# Editing a nanobody against a Saccharopolyspora monooxygenase

The target was the antibiotic biosynthesis monooxygenase from Saccharopolyspora.

Target sequence: MRGIDEVVPGIERPGLVRYRLRGSIVAPDQRPANLVAVRTVDTDGHDAARHLVTDVHDRIAGPPLPQGLVAAHFHISTDGTRVLLYEEWTDAESATTSTHHTEPLTPSNLYHLHRSLTRVS

Starting nanobody, numbered sequentially along the chain: QVQLVESVGGLVQPGDSLRLSCAASGPIYVNGAMAWFRQVPGKEREFVSHIDSEEETTYADSVEGRFTISRDSAKRTVYLQMNTLAPEDTAAYYCAAAKLSVDDPPDEDSYPSWGQGTLVTVSS

The predicted pose of the binder on its target:
């Protein structure tokens, strides 16, 4: 994930939040991800955000890792007011069964990943 | 905690180059901050280089311009390329890792995971 956001001089877009990647957990078996869960929560400054990310990271890391987890990527907004957790799962059942590991980062948005075929002429 | 294993160090001549690697193993890969430290016998361990989760790098003044830290996340490995080695670089080199990126050049207390160290000797 790239850490550079595009900047447009003189214009701020309402609701745009910039994030920095702070760490990741990646399962060793490297199975393909078929579902993404995106979770966020507001935080009161950088210290609160770092404590929350540390706590959730430790719960997810286990051992054992949640069944079906492919990767979890932890982000804190540049102003320290929000945490974003980007989770990759093998299937939706695994993702929904394991939601207790990410409290209090609820509710989540779940997105099915579809493999795309790129047409080559 | 991850386990960290440094490559074999070596005995080299002044002006030589050497590349150290540090592989992380365990049931999970953690893409946080990684660092190199070194220790001359009888002295305190000192910071060498750091790379964070966004691959931003920091160097101690004594090695900047000569040493390069890099990471290959697919191999779970951090590297230290050491160029223009001098006898003053003789030390045990340690790899360290934190599960989350740290701010500013951190002291050793910022890293919960450490390798066993590998000796680099630059002959005089």
């Amino acid at each position: 994930m790239r850490g550079i956001d595009e900047v447009v001089p003189g214009i701020e877009r309402p609701g745009l939040v910039r994030y920095r990647l702070r760490g990741s957990i990646v399962a060793p078996d490297q199975r393909p991800a078929n579902l993404v869960a995106v979770r966020t929560v507001d935080t009161d400054g950088h210290d609160a955000a770092r404590h929350l990310v540390t706590d959730v990271h430790d719960r997810i890391a286990g051992p054992p890792l949640p069944q079906g987890l492919v990767a979890a990527h932890f982000h804190i907004s540049t102003d320290g007011t929000r945490v974003l957790l980007y989770e990759e799962w093998t299937d939706a059942e695994s993702a929904t069964t394991s939601t207790h590991h990410t409290e209090p980062l609820t509710p989540s948005n779940l997105y099915h990943l579809h493999r795309s075929l790129t047409r080559v002429s | 905690q991850v386990q960290l294993v440094e490559s074999v160090g070596g005995l080299v001549q002044p002006g030589d180059s050497l590349r150290l690697s540090c592989a992380a193993s365990g049931p999970i890969y953690v893409n946080g901050a990684m660092a190199w430290f070194r220790q001359v016998p009888g002295k305190e361990r000192e910071f060498v280089s750091h790379i964070d989760s966004e691959e931003e790098t920091t160097y101690a003044d004594s090695v900047e311009g000569r040493f390069t830290i890099s990471r290959d996340s697919a191999k779970r490995t951090v590297y230290l390329q050491m160029n223009t080695l001098a006898p003053e670089d003789t030390a045990a080199y340690y790899c360290a890792a934190a599960k989350l990126s740290v701010d500013d050049p951190p002291d050793e207390d910022s890293y919960p995971s450490w390798g066993q160290g590998t000796l680099v000797t630059v002959s005089s």

Every structure and every effect on binding described here came from computation, not from an experiment.

## The CDR loops along the target's strands and helix

The first variant put tryptophan in place of the binder's Glu54, histidine in place of Lys99 and glutamate in place of Leu100. According to the model, these edits likely diminished binding greatly. Glu54 had formed a salt bridge with the target's Arg20, Lys99 had paired with its Asp58, and Leu100 had rested against its Val53 and Thr54. The variant could not be placed reliably, and no single edit could be blamed. The starting design remained the current lead.

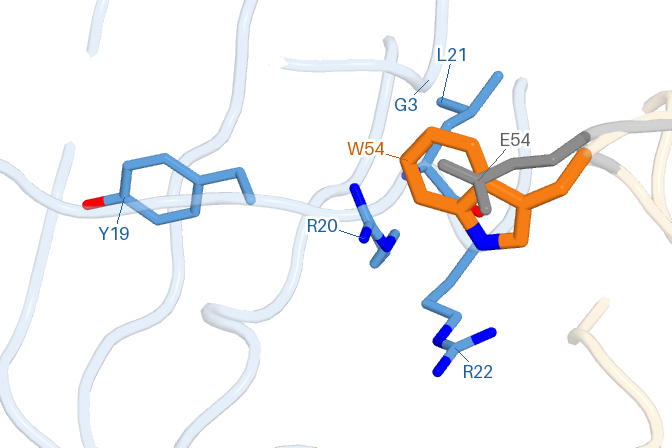
Tryptophan in place of Glu54, overlaid on the earlier pose near target Arg20 and Leu21, with the old side chain gray, the new one orange and target residues blue. Each close-up shows one of several predicted models, with close polar atoms joined by dashes; the discussion ignores those that don't recur across predictions.

With tyrosine in place of Ile28 in CDR1, predicted binding outperformed the current lead. Tyrosine kept isoleucine's contacts with the target's Ala61 and Leu65, reached Ile25, and hydrogen-bonded to the Ala61 backbone. A ring tipped with a hydroxyl plausibly suited this greasy patch with its accessible backbone. The edit was carried forward.

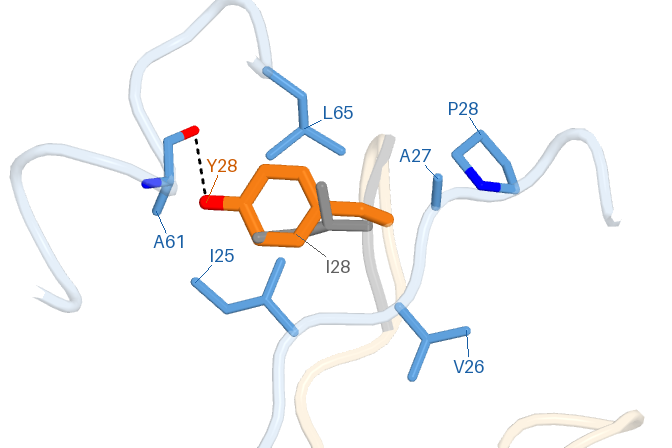
Tyrosine in place of Ile28, beside target Ile25, Ala61 and Leu65.

Carrying isoleucine in place of Asn31 in CDR1, the modelled complex appeared less stable than the current lead. The main-chain hydrogen bond to the target's Ser24 survived, but asparagine's close fit against that residue was lost, which may explain the decline.

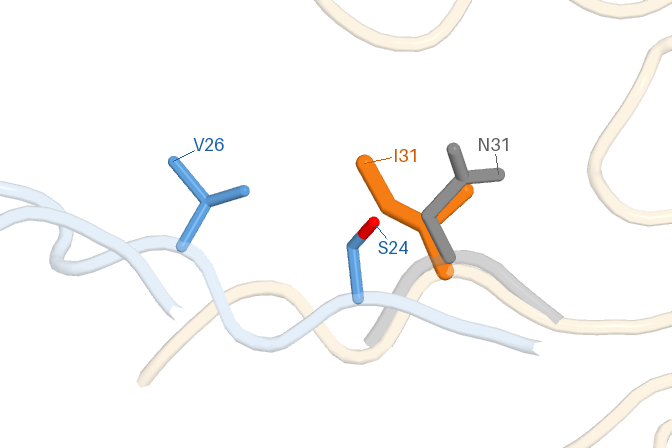
Isoleucine in place of Asn31, beside target Ser24 and Val26.

With tryptophan alone in place of Glu54 in CDR2, the complex was predicted to form far less readily. Glutamate had lain against the target's Arg20 and Leu21, pairing with the arginine's charge and hydrogen-bonding to the leucine's backbone. Tryptophan yielded no dependable binding arrangement, probably because a bulky, neutral ring could not reproduce those polar interactions.

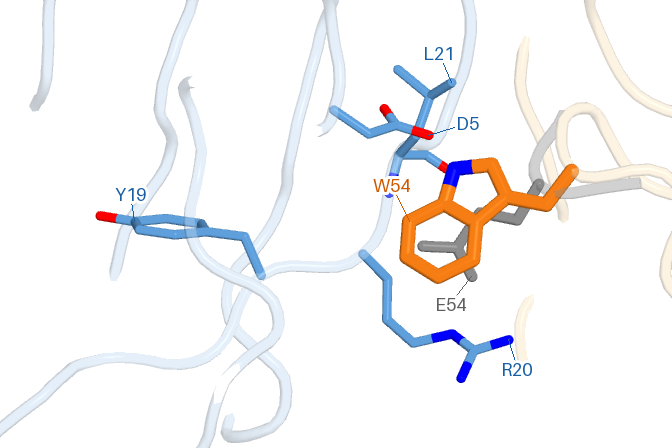
Tryptophan in place of Glu54, with target Tyr19, Arg20 and Leu21.

When aspartate stood in place of Ser101 in CDR3, the binder's hold was expected to loosen. Like serine, it touched the target's Arg22 and bonded to its main chain, but the added charge brought no salt bridge. The binder's Ser53 also traded its links to target Arg22 and Gly23 for a bond to Leu21, suggesting that the disturbance spread to CDR2.

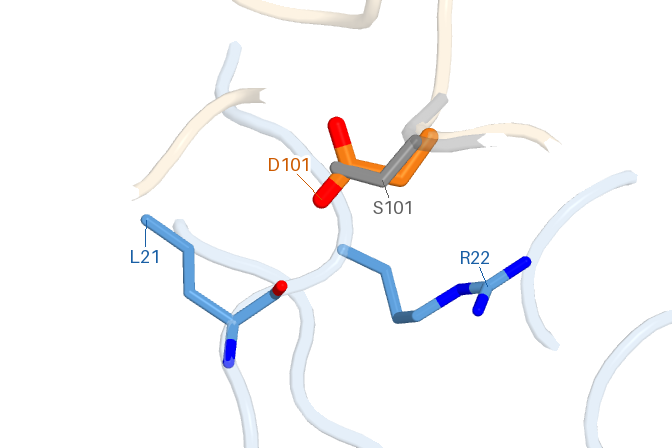
Aspartate in place of Ser101, beside target Leu21 and Arg22.

The variant with alanine in place of Ser53 in CDR2 probably bound better, the model indicated. Alanine still nestled against the target's Leu21 and Arg22 but gave up serine's hydrogen bonds to the Arg22 and Gly23 backbone. Elsewhere, the binder's Asp103 gained a hydrogen bond to target His46. Burying a hydroxyl means stripping away its water, and serine's bonds may not have repaid that cost. Ala53 joined the current lead.

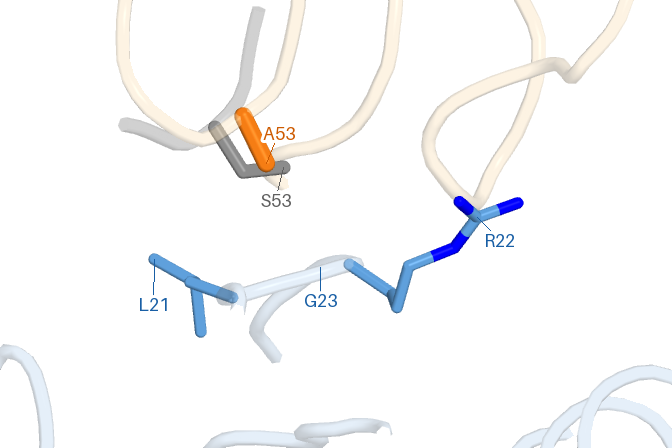
Alanine in place of Ser53, beside target Leu21, Arg22 and Gly23.

## CDR3 between the helix and the target's Arg22

Glutamate in place of the binder's Leu100 likely weakened binding severely, from what the model said. Leucine had sat among the target's Arg22, Val53, Thr54 and His57, whereas glutamate found no lasting partner. A charged group was presumably a poor occupant for a site that had enclosed a hydrocarbon side chain.

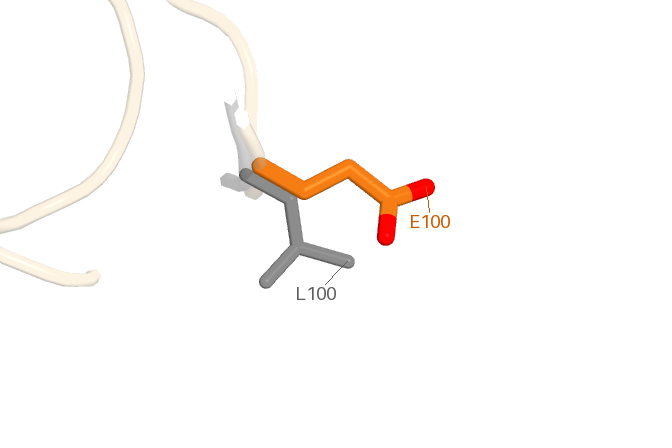
Glutamate in place of Leu100, with the old binder overlaid on the new pose.

With isoleucine in place of Leu100, computed binding paralleled the current lead. Isoleucine retained the target's Arg22, Val53 and His57 but not Thr54, while nearby polar contacts were reshuffled. The site seemed to tolerate a different shape with the same size and hydrophobic character. Leucine stayed.

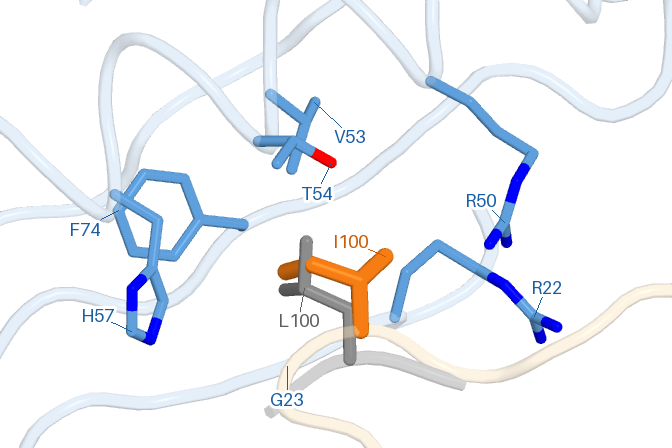
Isoleucine in place of Leu100, among target Arg22, Val53, Thr54 and His57.

Carrying tryptophan in place of Tyr28, valine in place of Glu54 and serine in place of Leu100, the predicted complex appeared far less stable than the current lead. The old side chains had engaged the target around Ala61, Arg20 and Val53 respectively, and no trustworthy placement emerged without them. Losing a salt bridge and a hydrophobic anchor together was a plausible cause, though the effects could not be separated.

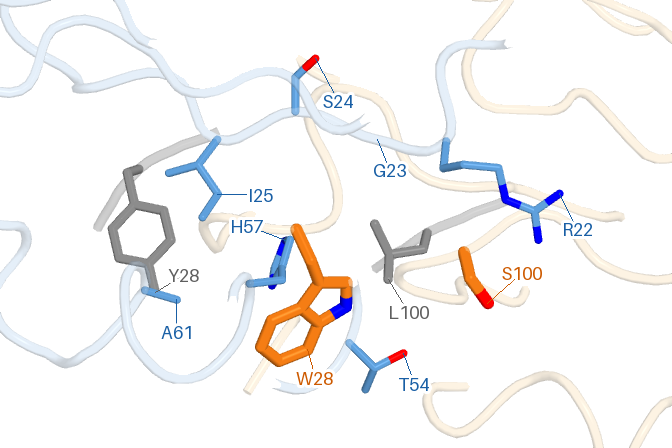
Tryptophan in place of Tyr28 and serine in place of Leu100, overlaid on the earlier pose near target Arg22, Ile25, His57 and Ala61.

Given threonine in place of the binder's Ser101, the complex was expected to form less readily. Threonine preserved most of serine's interactions with the target's Arg22. Farther off, the binder's Tyr28 and Asp103 lost hydrogen bonds to target Ala61 and His46, although its Glu56 gained a salt bridge to Arg20. Branching close to the backbone may have nudged the overall fit.

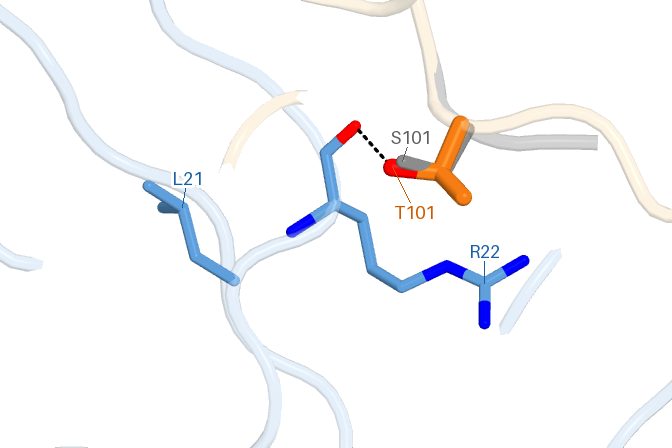
Threonine in place of Ser101, beside target Leu21 and Arg22.

With glutamate in place of Tyr29, proline in place of Leu100 and glutamate in place of Asp103, the binder's hold was predicted to loosen sharply. Tyr29 had bonded to the target's Val26, Leu100 had leaned on its helix, and Asp103 had paired with its Arg22 and Arg50. The model could not settle on a complex. Proline may have distorted CDR3, but the other edits could also have contributed.

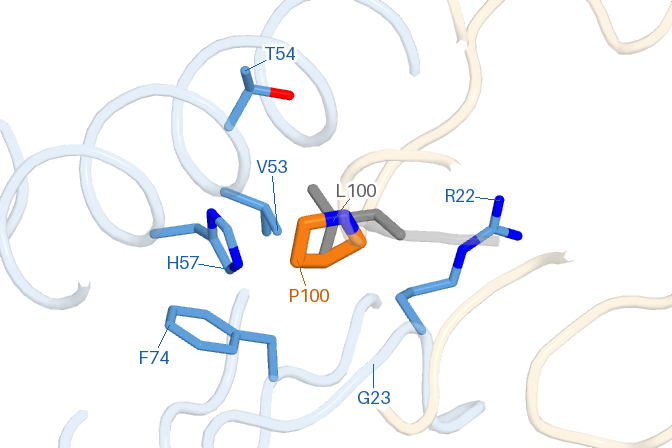
Proline in place of Leu100, with target Arg22, Val53, Thr54 and His57.

## Where CDR1 and CDR3 meet the strand edge

Isoleucine in place of Asn31 came up again, now alongside Ala53, and this variant probably bound better, by the model's estimate. This time isoleucine kept both the main-chain bond and the snug contact with the target's Ser24, although the binder's Tyr29 eased away from Val26 and its Asp103 lost the bond to His46. Only residue 53 distinguished the two backgrounds, so the edit's value seemed to depend on its surroundings. Ile31 was kept.

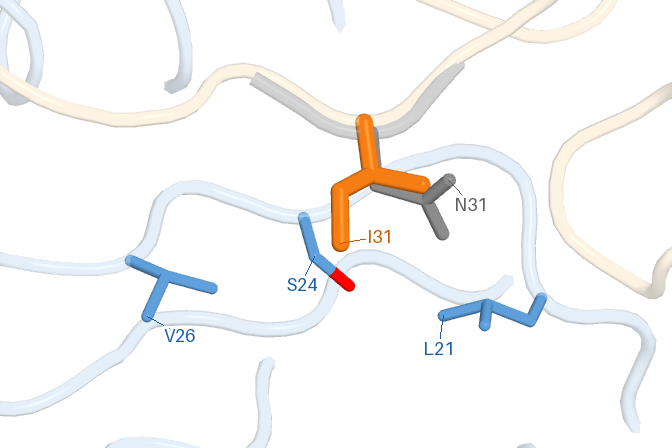
Isoleucine in place of Asn31, near target Leu21, Ser24 and Val26.

Tryptophan in place of the binder's Ser101 likely left binding about unchanged, according to the model. Serine's hydrogen bonds to the target's Arg22 disappeared, as did the contacts that the binder's Leu100 and Asp103 made with that arginine. In exchange, the ring spread across target Arg22, Arg50 and Val53. Broader packing apparently offset the losses, and the current lead kept serine.

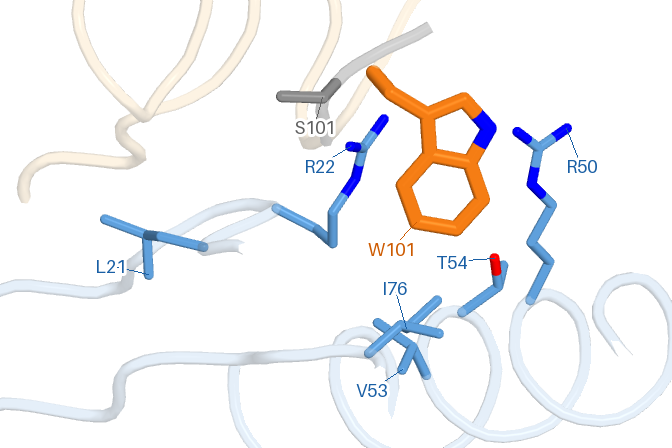
Tryptophan in place of Ser101, near target Arg22, Arg50 and Val53.

## CDR1 and the target's loops

With aspartate in place of the binder's Pro27, predicted binding underperformed the current lead. Either residue only grazed the target's Pro28, so the contacts did not explain the result. Proline's rigidity may have helped shape CDR1.

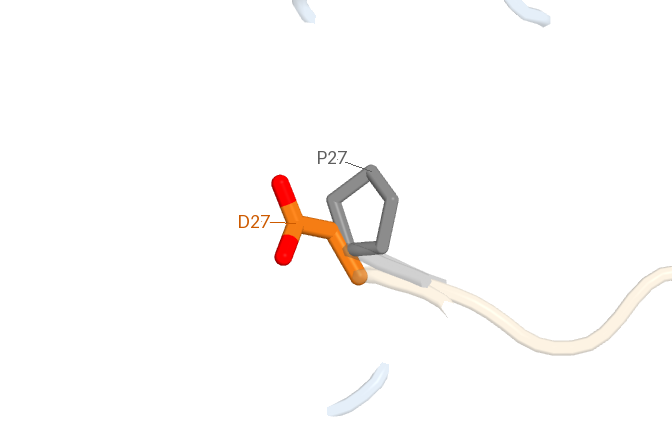
Aspartate in place of the binder's Pro27.

Carrying tryptophan in place of the binder's Tyr28, the computed complex appeared less stable than the current lead. Both rings touched the target's Ile25, Ala61 and Leu65 and hydrogen-bonded to the Ala61 backbone. The contacts offered no explanation, though tyrosine may have been the better size, between isoleucine and tryptophan.

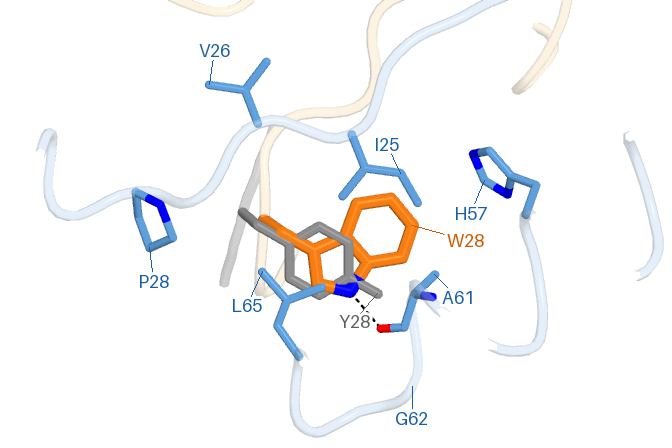
Tryptophan in place of Tyr28, beside target Ile25, Ala61 and Leu65.

Once aspartate stood in place of Tyr28, glycine in place of Lys99 and aspartate in place of Ser101, the binder's grip was expected to slacken greatly. Asp28 merely brushed the patch tyrosine had occupied, Gly99 lost lysine's contacts with the target's His57 and Asp58, and Asp101 left Arg22 to skim Thr54. The binder shifted, and CDR1 lost its main-chain bonds to target Ser24 and Val26, suggesting that this backbone pairing needed support from side chains.

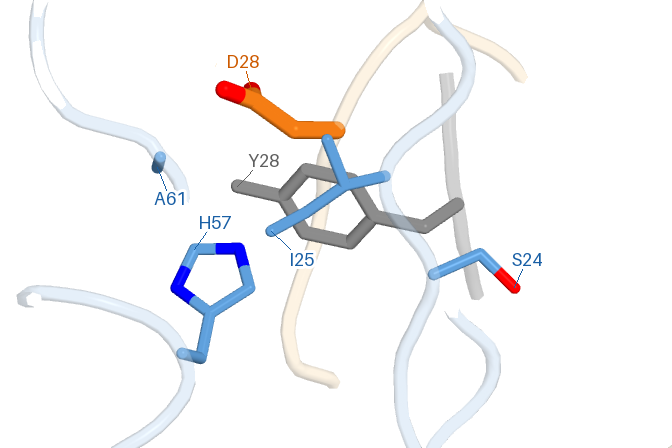
Aspartate in place of Tyr28, with the old binder overlaid on the new pose near target Ser24, Ile25, His57 and Ala61.

The variant with alanine in place of Tyr29 probably bound about equally well in the model. Both residues made the same main-chain hydrogen bond to the target's Val26, which implied that the ring added little. The current lead was unchanged.

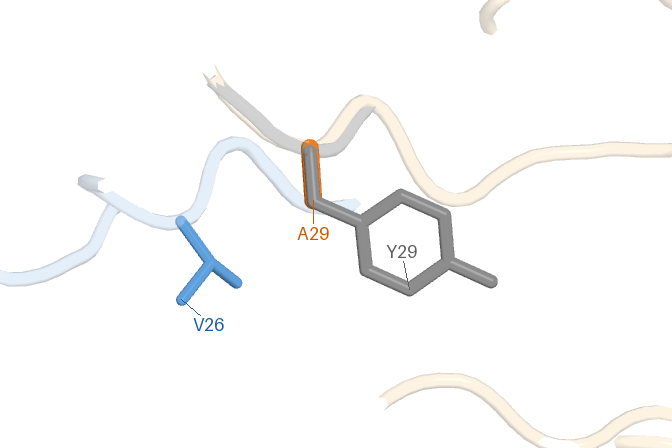
Alanine in place of Tyr29, beside target Val26.

## CDR3 and positions away from the contact surface

With threonine in place of Met34, tryptophan in place of Ser101 and proline in place of Glu108, the complex was predicted to form more readily. Trp101 again exchanged serine's hydrogen bonds for packing against the target's Arg22, Arg50 and Val53, and now also reached Ile76. Binder positions 34 and 108 had no persistent target contact before or after. Since tryptophan alone had been neutral, one or both of the other edits presumably mattered, perhaps by adjusting the loops. All three were kept.

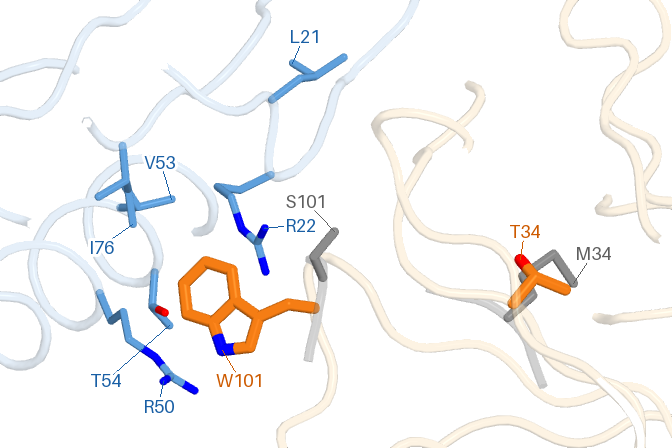
Tryptophan in place of Ser101 and threonine in place of Met34, with target Arg22, Arg50, Val53 and Ile76.

## The whole interface

That last variant was the best overall, with a confidently modelled interface and far better predicted binding than the start. Its new residues were Tyr28, Ile31, Thr34, Ala53, Trp101 and Pro108.

Final sequence: QVQLVESVGGLVQPGDSLRLSCAASGPYYVIGATAWFRQVPGKEREFVSHIDAEEETTYADSVEGRFTISRDSAKRTVYLQMNTLAPEDTAAYYCAAAKLWVDDPPDPDSYPSWGQGTLVTVSS

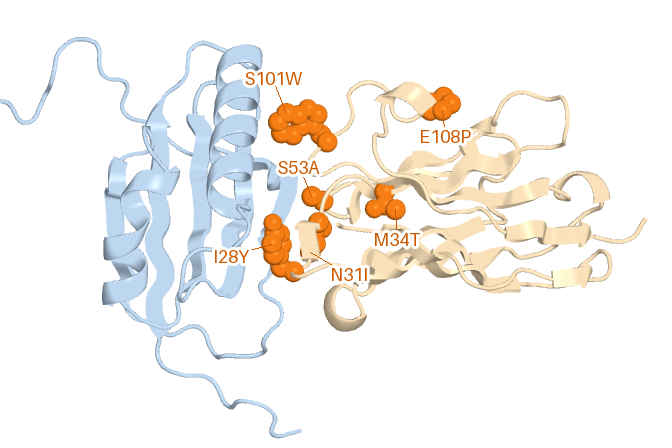
The final complex, with the target pale blue, the binder pale orange and side chains that differ from the start as orange spheres.

The predictions favored a binder that paired its backbone at positions 29 and 31 with the target's strand at Val26 and Ser24, and supported that pairing with hydrophobic packing. They preferred tyrosine at 28 for the patch around target Ala61, a small alanine at 53, and isoleucine at 31 once Ala53 was present. Against the helix, they favored leucine or isoleucine at 100, and tryptophan at 101 in company with Thr34 and Pro108, while Lys99 lay against target His57.

The favored design also met the target's arginines with acids: Asp52 and Glu54 for Arg20, and Asp103 for Arg50. The predictions argued most strongly against replacing Glu54 with a bulky neutral ring or putting a negative charge at 100, and also discouraged aspartate at 27, tryptophan at 28, and aspartate or threonine at 101.